A binder for this site on phosphopantetheine adenylyltransferase from Candidatus Lokiarchaeota faces a mixed chemical problem. The surface combines an exposed strand edge, a run of hydrophobic side chains and a helix studded with charges. Covering the greasy parts releases water, but any polar group buried along the way needs a new partner. All structures and binding effects described here are computed, and none is measured.

The target sequence: MADFPRNEFIYDLIGLGGTFDQFHLGHAELIKTAFRFGKHVAIGLTTEKLLDNKIMKEKIHSYTQREQNLKKYIQDEIGVSKQNYTIIPLNDPFGPAITDENLQAHVSSMETYKIAIKINEIRIKKGLPPLVLIVIPIILNQSGNKYSSSEIRKNS

The starting binder, 75 residues long: QHIDLSFMPPENREKLLNMSPEEYLEYFKEFAERVKKEAGDDPVLKQFAEDLEEMYELQKKLFKKYGVVPRIHIV

The two are predicted to dock like this:
Amino acid sequence: MADFPRNEFIYDLIGLGGTFDQFHLGHAELIKTAFRFGKHVAIGLTTEKLLDNKIMKEKIHSYTQREQNLKKYIQDEIGVSKQNYTIIPLNDPFGPAITDENLQAHVSSMETYKIAIKINEIRIKKGLPPLVLIVIPIILNQSGNKYSSSEIRKNS
Amino acid sequence: QHIDLSFMPPENREKLLNMSPEEYLEYFKEFAERVKKEAGDDPVLKQFAEDLEEMYELQKKLFKKYGVVPRIHIV
């Protein structure tokens, strides 16, 4: 059988979250995967309030700069209309993922899947529909073309 | 780096969506075991197999506690 058709996992609303500083191929893969499976993508973007615990947080671009870069990537590189995504400020790691009953799936990586499982635990306790957890098998701690925002900040 | 899963058979979304929680847990256990078997001494696949085992244990915990299993699709 051929690989799954790209439209086989179409959801009305998919979520993902992140800092998206120093944009790299891992960020691109997460975003492209969300748009592959979701008609509308809700992107949680961390605010400075949430960033207080990040290593080297003083080198992180402002929320506005990260938002502008993210919009530019989505619209110019992927070619997705403004109507097909929403960027939501995150002051905590869960945001609307633990309140929005219309959210159907969540995209994460091998580095972030535990947060998505915790989101589902909270949703189940609240009586909200559980999310399908889409996990990209990416491990980003190799030398050379490092894709983690943390690795990029250390080198700048 | 992406983890190469070409040794895995393709998944059928319709089949996965129709599994009971117990059937899905067994499916995921088999998936994790297959990755572990194929990993051998490859450090990337070994780490992936360990992560999958951790995911499976969390799924079992949630099933025991709440009667539901989070559906996890590796893409």

Residue numbers above 75 belong to the target, and lower numbers belong to the binder unless stated otherwise. In the starting model, the binder's N-terminal loop lies along Pro137 to Ile139. Its third helix crosses Met110 and the target helix running from Tyr113 to Lys125, while its C-terminal strand pairs with the backbone of Leu133 and Val135. Each round modifies the working design, meaning the best so far, and is judged against it.

Round 1 tries E11G, at a loop glutamate with no steady hold on the target. As a result of E11G, predicted affinity holds. Glycine makes no lasting contact either, so the lost charge and added flexibility seem to matter little here. The starting binder remains the working design.

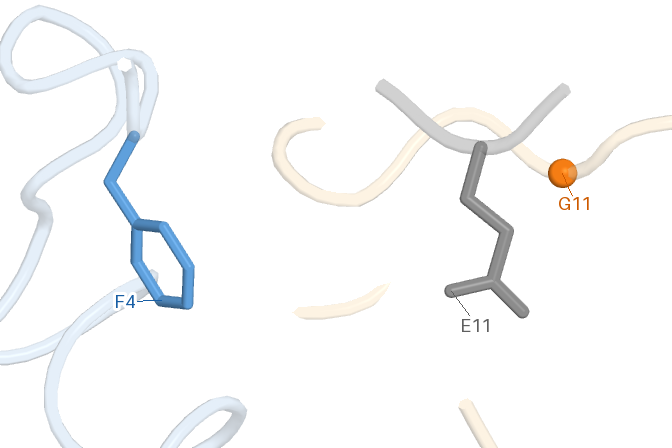
E11G near the target's Phe4, with the old side chain in gray, the new one in orange and target residues in blue. These views use one predicted model apiece and draw its polar contacts as dashes; the text counts only contacts that most of the models share.

Round 2 tests H2R in the N-terminal loop, where histidine rests against Ile138 and the target's Glu29. Modelled binding improves over the working design. Arg2 forms a salt bridge with that glutamate and lies along Pro137 and Ile138, while Val68 picks up Pro130. Arginine probably suits the spot because its hydrocarbon stem can cover nonpolar residues while its tip, more reliably charged than histidine, reaches the acid. H2R is carried forward.

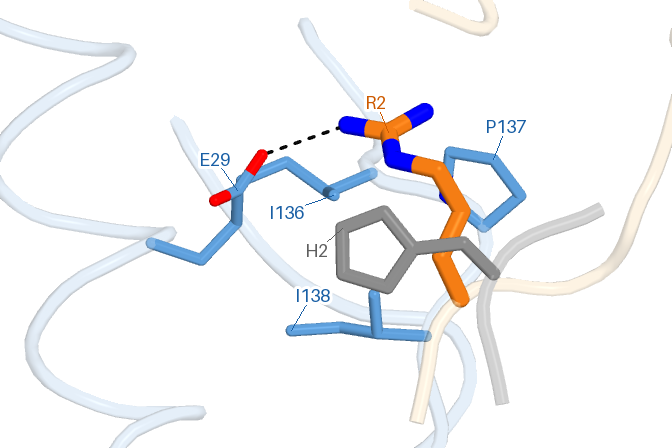
H2R with the target's Glu29, Ile136, Pro137 and Ile138.

Round 3 combines L16I, Q47A and L58M. Leu16 in the first helix and Gln47 in the third have no steady target contacts, and Leu58, further along the third, touches Ile117. Introducing these substitutions raises the binder's predicted affinity. Ile16 stays off the interface, Ala47 settles against Lys146 and Tyr147, and Met58 reaches Lys114 as well as Ile117. Pro70 also gains Ile124 and Pro130. A small residue at 47 and a flexible one at 58 may let the helix seat more closely, though their contributions cannot be separated. All three are kept.

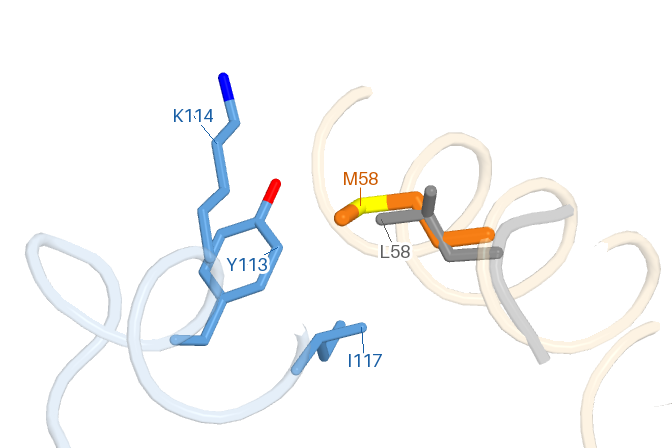
L58M with the target's Tyr113, Lys114 and Ile117.

Round 4 makes M55F in the third helix, where methionine nestles against Met110 and Tyr113. Adding M55F should make binding much weaker. The ring meets Ile117 and Leu133 in place of the original partners, and Tyr66 loses a hydrogen bond to Glu121. Both side chains are hydrophobic, so the likely issue is shape: a rigid ring cannot follow the path of a slender methionine. Met55 stays.

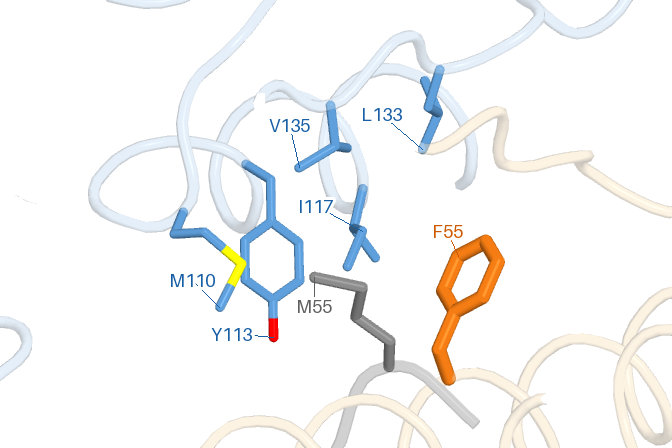
M55F with the target's Met110, Tyr113, Ile117, Leu133 and Val135.

Round 5 brings F48L, D51N and P70A. Phe48 spans Met110 and Pro137, and Pro70, in the loop before the strand, touches Asn120, Ile124 and Pro130. Asp51 sits against Met110 and Tyr113, hydrogen-bonds to Tyr113 and Tyr147, and forms a salt bridge with Lys146. The variant's computed affinity comes out far behind the working design. Leu48 retains only Met110, Asn51 keeps its packing without the polar bonds, and Ala70 touches Asn120 and Leu133. Losing the aspartate's bonds is a plausible cause, but all three positions give something up. The set is dropped.

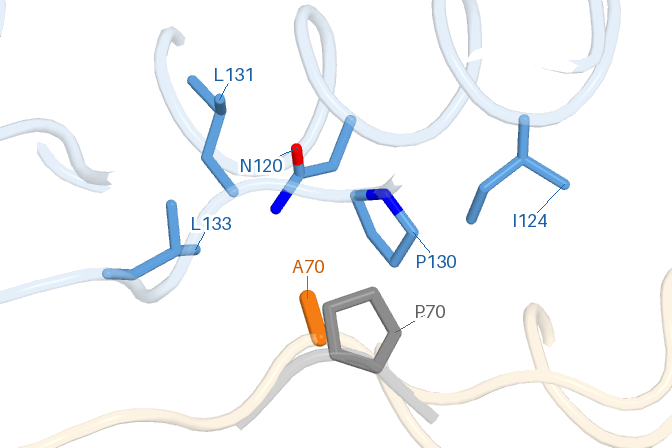
P70A with the target's Asn120, Ile124, Pro130 and Leu133.

Round 6 tries L5R, A47M and F48I. Leu5, in the N-terminal loop, shares Pro137 with Phe48, which also covers Met110, and Ala47 adjoins Lys146 and Tyr147. As a result of these changes, affinity is expected to decrease. The binder shifts position, leaving Arg5 near the target's Arg36, Met47 without a steady partner and Ile48 against Ile138. Gln1 loses its backbone bond to Ile139, and Arg2 loses its salt bridge. Charge repulsion and altered packing could both unseat the loop, and none of the three is kept.

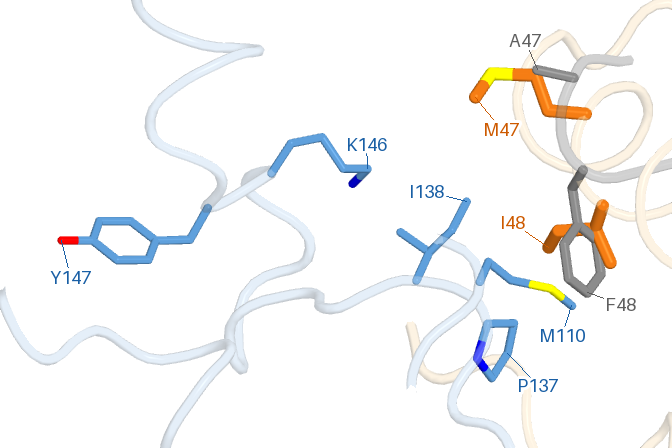
F48I and A47M with the target's Met110, Pro137, Ile138, Lys146 and Tyr147.

Round 7 combines R13V, K65Y, R71L and I74T. Arg13 in the first helix touches the target's Ile10, and Lys65 only grazes Glu121. Arg71 makes a backbone hydrogen bond to Leu133, and Ile74 in the strand covers Val135 and Pro137. Predicted binding deteriorates sharply versus the working design. The variant finds no reliable placement, so there are no new contacts to interpret. Threonine would bring a hydroxyl into a nonpolar patch, but that is only one possible explanation. The working design stands.

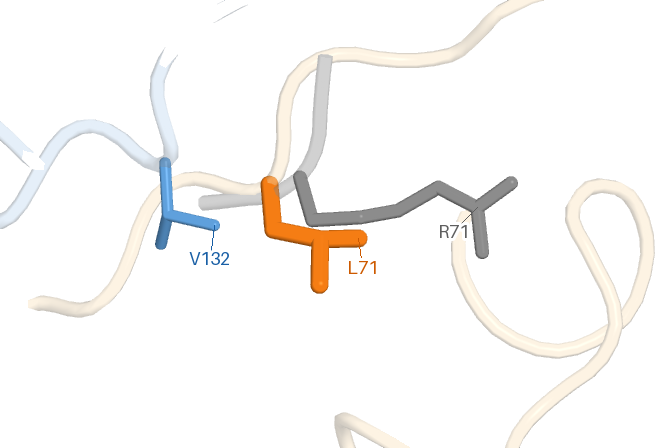
R71L beside the target's Val132.

Round 8 tests Q1L, D51K and Y66K. Gln1 bonds through its backbone to Ile139, and Asp51 has its polar links to Tyr113, Lys146 and Tyr147. Tyr66, in the third helix, hydrogen-bonds to Glu121 and lies across Ile124 and Lys125. Introducing this trio greatly lowers modelled affinity. The binder moves, Leu1 lets go, Lys51 holds only Met110, and Arg2 loses its salt bridge and packing. Lys66 does pair with Glu121, a reminder that one new salt bridge need not improve a whole interface. Reversing the charge near Lys146 probably contributes to the loss, and the set is discarded.

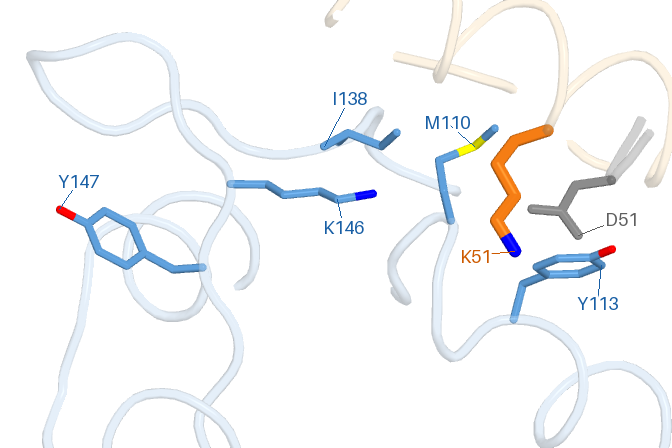
D51K with the target's Met110, Tyr113, Lys146 and Tyr147.

Round 9 makes D51F alone, replacing the aspartate that touches Met110 and bonds to Tyr113, Lys146 and Tyr147. Adding D51F should weaken binding considerably. Phenylalanine lies against Met110, Tyr113 and Val135 but makes none of the polar bonds, and Pro70 slips off Asn120 and Ile124. This substitution isolates position 51, and suggests that extra hydrophobic surface cannot replace a compact, well-paired carboxylate. Asp51 is retained.

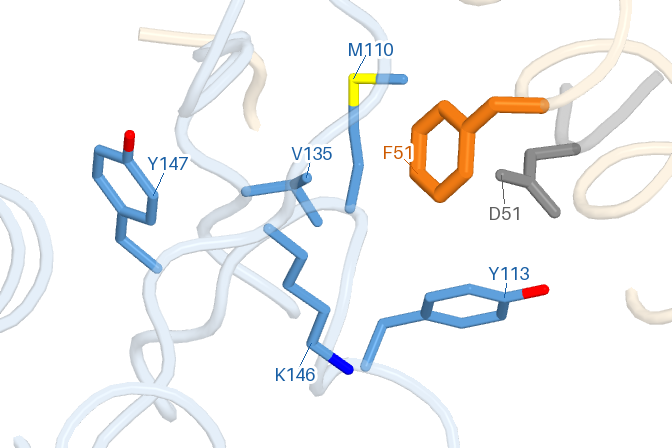
D51F with the target's Met110, Tyr113, Val135, Lys146 and Tyr147.

Round 10 tries F48M, at the ring bridging Met110 and Pro137. The predicted affinity of this variant comes out about even with the working design. Methionine keeps Met110 and releases Pro137, while Tyr66 loses its hydrogen bond and Pro70 some packing. The contacts do not explain why these losses cost so little, but an aromatic ring appears optional here. With no gain, Phe48 remains.

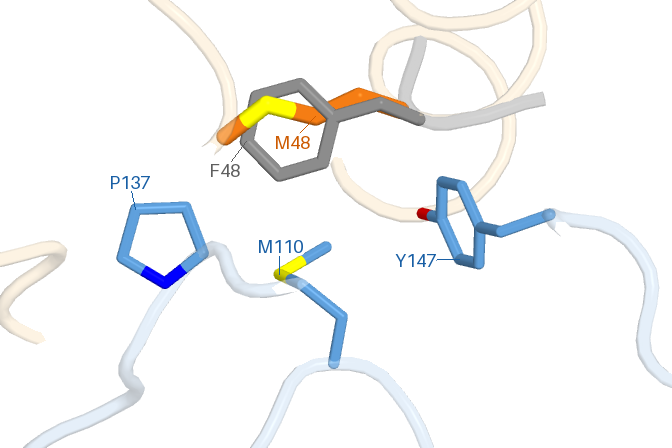
F48M with the target's Met110, Pro137 and Tyr147.

Round 11 combines A47L, D51Q and V75N. Ala47 and Asp51 both engage Lys146 and Tyr147, with Asp51 also bonding to Tyr113. The terminal Val75 touches Ile134 and the target's Phe37, and its backbone bonds to Val135. As a result of these substitutions, computed affinity decreases. Leu47 merely brushes Ile139, Gln51 trades the aspartate's polar links for a hydrogen bond to the Met110 backbone, and Asn75 gives up Ile134. The loss fits a preference for aspartate at 51, though a bulkier residue at 47 may share the blame. Nothing is carried forward.

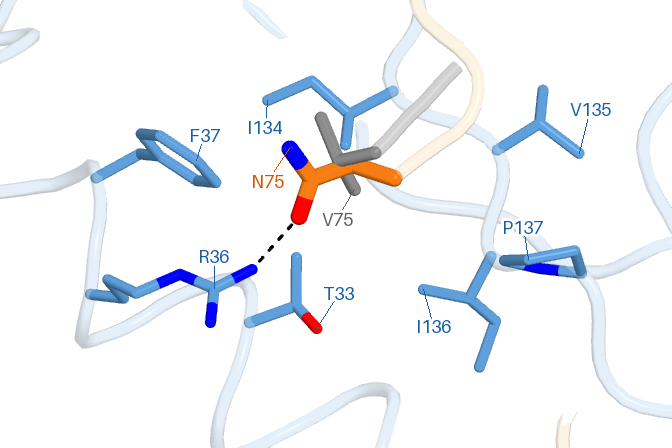
V75N with the target's Phe37, Ile134, Val135 and Ile136.

Round 12 brings R13L, N18S, F31Y and P43E. Arg13 touches the target's Ile10, whereas Asn18, Phe31 and Pro43, one in each binder helix, have no steady target contacts. Binding is predicted to improve over the working design. Leu13 fits against the target's Ile10, Tyr11 and Phe37, and the other three new residues remain off the interface. Placing leucine in this hydrophobic cluster is the most visible explanation, although the others could act through the binder's fold. All four join the working design.

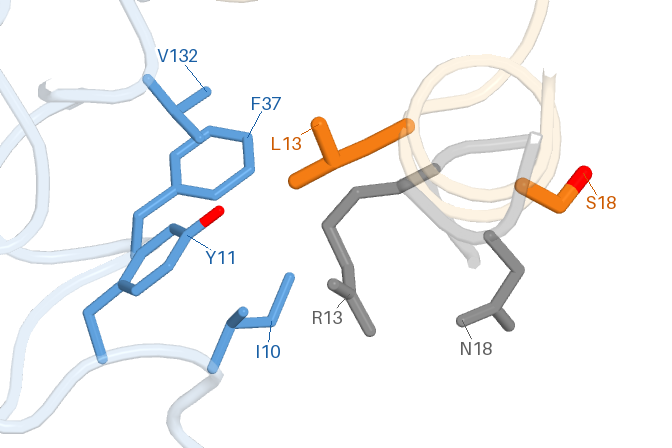
R13L and N18S with the target's Ile10, Tyr11, Phe37 and Val132.

Round 13 tests E54K, I74L and V75K. Glu54 in the third helix leans on Tyr113 and Lys114, Ile74 covers Val135 and Pro137, and Val75 touches Ile134, Ile136 and the target's Phe37. Introducing these changes leaves expected affinity about the same. Lys54 hardly reaches its neighbors, and Leu74 keeps only Val135. Lys75 preserves the backbone bond and much of the packing, despite approaching the target's Arg36. Gains elsewhere, such as Ile3 against Tyr147 and Glu43 against Ile152, may offset the losses. The working design is unchanged.

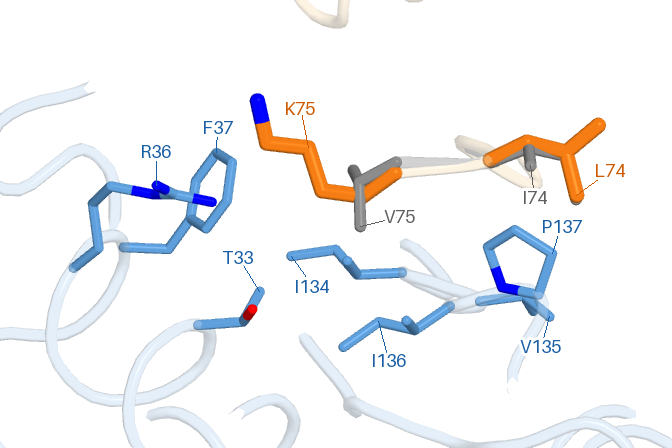
V75K and I74L with the target's Arg36, Phe37, Ile134, Val135 and Pro137.

Round 14 combines Y66D, V68Y and I74R. Tyr66 engages Glu121, Ile124 and Lys125, Val68 in the following loop touches Ile124, and Ile74 rests on Val135 and Pro137. Adding these substitutions should make binding far weaker. No dependable arrangement of the complex emerges, so any explanation is tentative. Arginine at 74 would put a charge against nonpolar residues, and tyrosine at 68 might crowd Ile124. The variant is set aside.

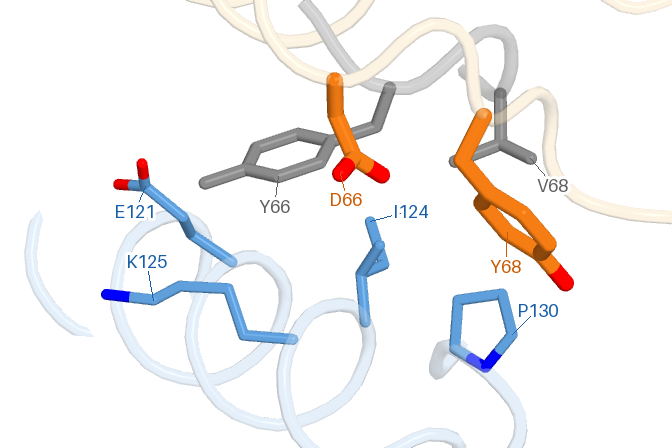
Y66D and V68Y, with the variant laid onto the earlier design's pose, beside the target's Glu121, Ile124, Lys125 and Pro130.

Round 15 makes Y66E alone, removing the ring that bonds to Glu121 and covers Ile124 and Lys125. The modelled affinity of the Y66E variant comes out roughly level with the working design. Glu66 touches only Ile124, while Glu54 gains a salt bridge to Lys114 and Asp51 a hydrogen bond to Tyr147. Tyrosine thus seems replaceable despite its many contacts, and an acid at 66 is unlikely to explain round 14 by itself. Tyr66 stays, since nothing is gained.

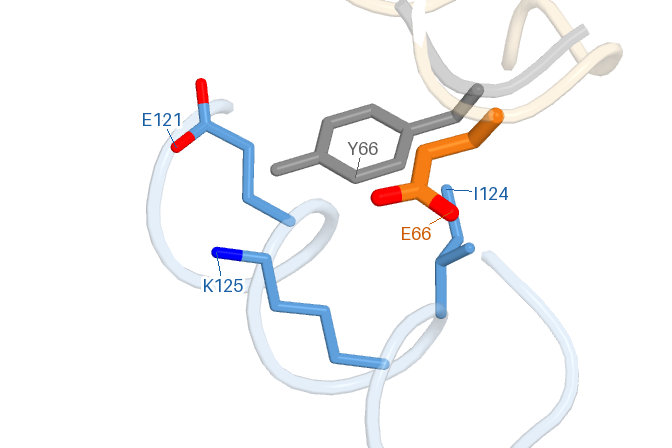
Y66E with the target's Glu121, Ile124 and Lys125.

Round 16 tries E54N, Q59L and L62A, all in the third helix. Glu54 lies against Tyr113 and Lys114, Gln59 skims Ile117, and Leu62 touches Glu121. As a result of these changes, predicted affinity falls steeply. Asn54 scarcely meets Tyr113, neither Leu59 nor Ala62 holds the target, and Tyr66 and Pro70 lose contacts too. Because weak contact at 54 is tolerated in round 13, the gap left at 62 is a reasonable suspect, though it is not tested alone. The set is rejected.

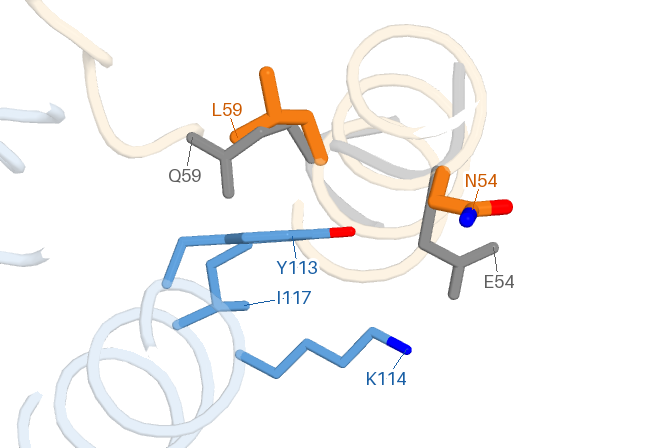
E54N and Q59L with the target's Tyr113, Lys114 and Ile117.

Round 17 combines M55I, M58A and Y66R. Met55 contacts Met110 and Tyr113, Met58 contacts Lys114 and Ile117, and Tyr66 spans Glu121, Ile124 and Lys125. Computed binding deteriorates versus the working design. Ile55 exchanges Met110 for Ile117, Ala58 no longer reaches the target, and Arg66 just brushes Ile124 and Lys125. Since position 66 can tolerate losing its ring, replacing the two methionines is the likelier cause. These substitutions are not kept.

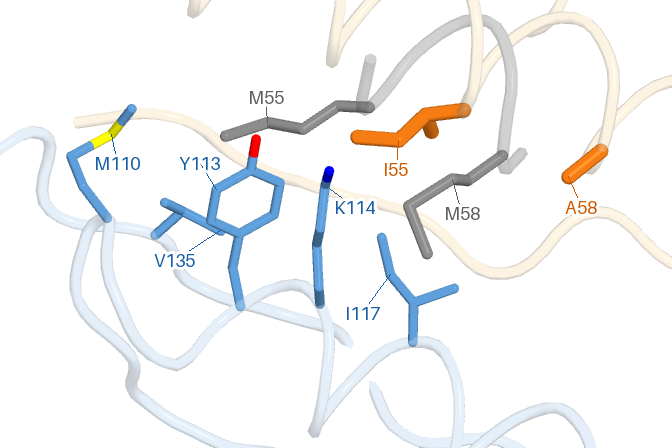
M55I and M58A with the target's Met110, Tyr113, Lys114 and Ile117.

The best design overall is the one from round 12, carrying H2R, R13L, L16I, N18S, F31Y, P43E, Q47A and L58M. Its interface is modelled with confidence, and it is predicted to bind far better than the starting binder.

Its sequence: QRIDLSFMPPENLEKILSMSPEEYLEYFKEYAERVKKEAGDDEVLKAFAEDLEEMYEMQKKLFKKYGVVPRIHIV

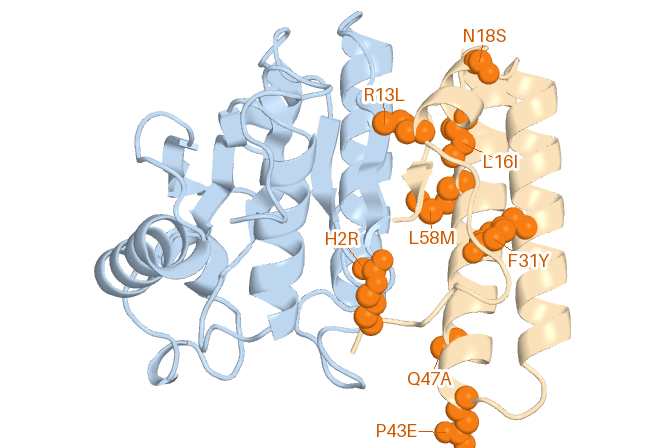
The whole final complex, with the target in pale blue, the binder in pale orange and the side chains that differ from the start as orange spheres.

The predictions favor a binder that pairs its backbone with Leu133 and Val135 at one end and with Pro137 and Ile139 at the other, and fills the space between with well-fitted side chains. The clearest preferences, each tested alone, are arginine at 2 beside the target's Glu29, aspartate over phenylalanine at 51 beside Tyr113, and methionine over phenylalanine at 55 against Met110. Evidence from grouped substitutions also supports leucine at 13 for the target's Ile10, Tyr11 and Phe37, a small residue at 47, methionine at 58, leucine at 62 and an aliphatic residue at 74.

Position 48 appears to accept phenylalanine or methionine, and positions 11, 54, 66 and 75 show some latitude. The predictions argue against removing the carboxylate at 51 or forcing a ring into 55. Less firmly, they discourage trimming 58 or 62 to alanine, placing a positive charge at 5, and putting polar groups at 74, where the binder covers Val135 and Pro137.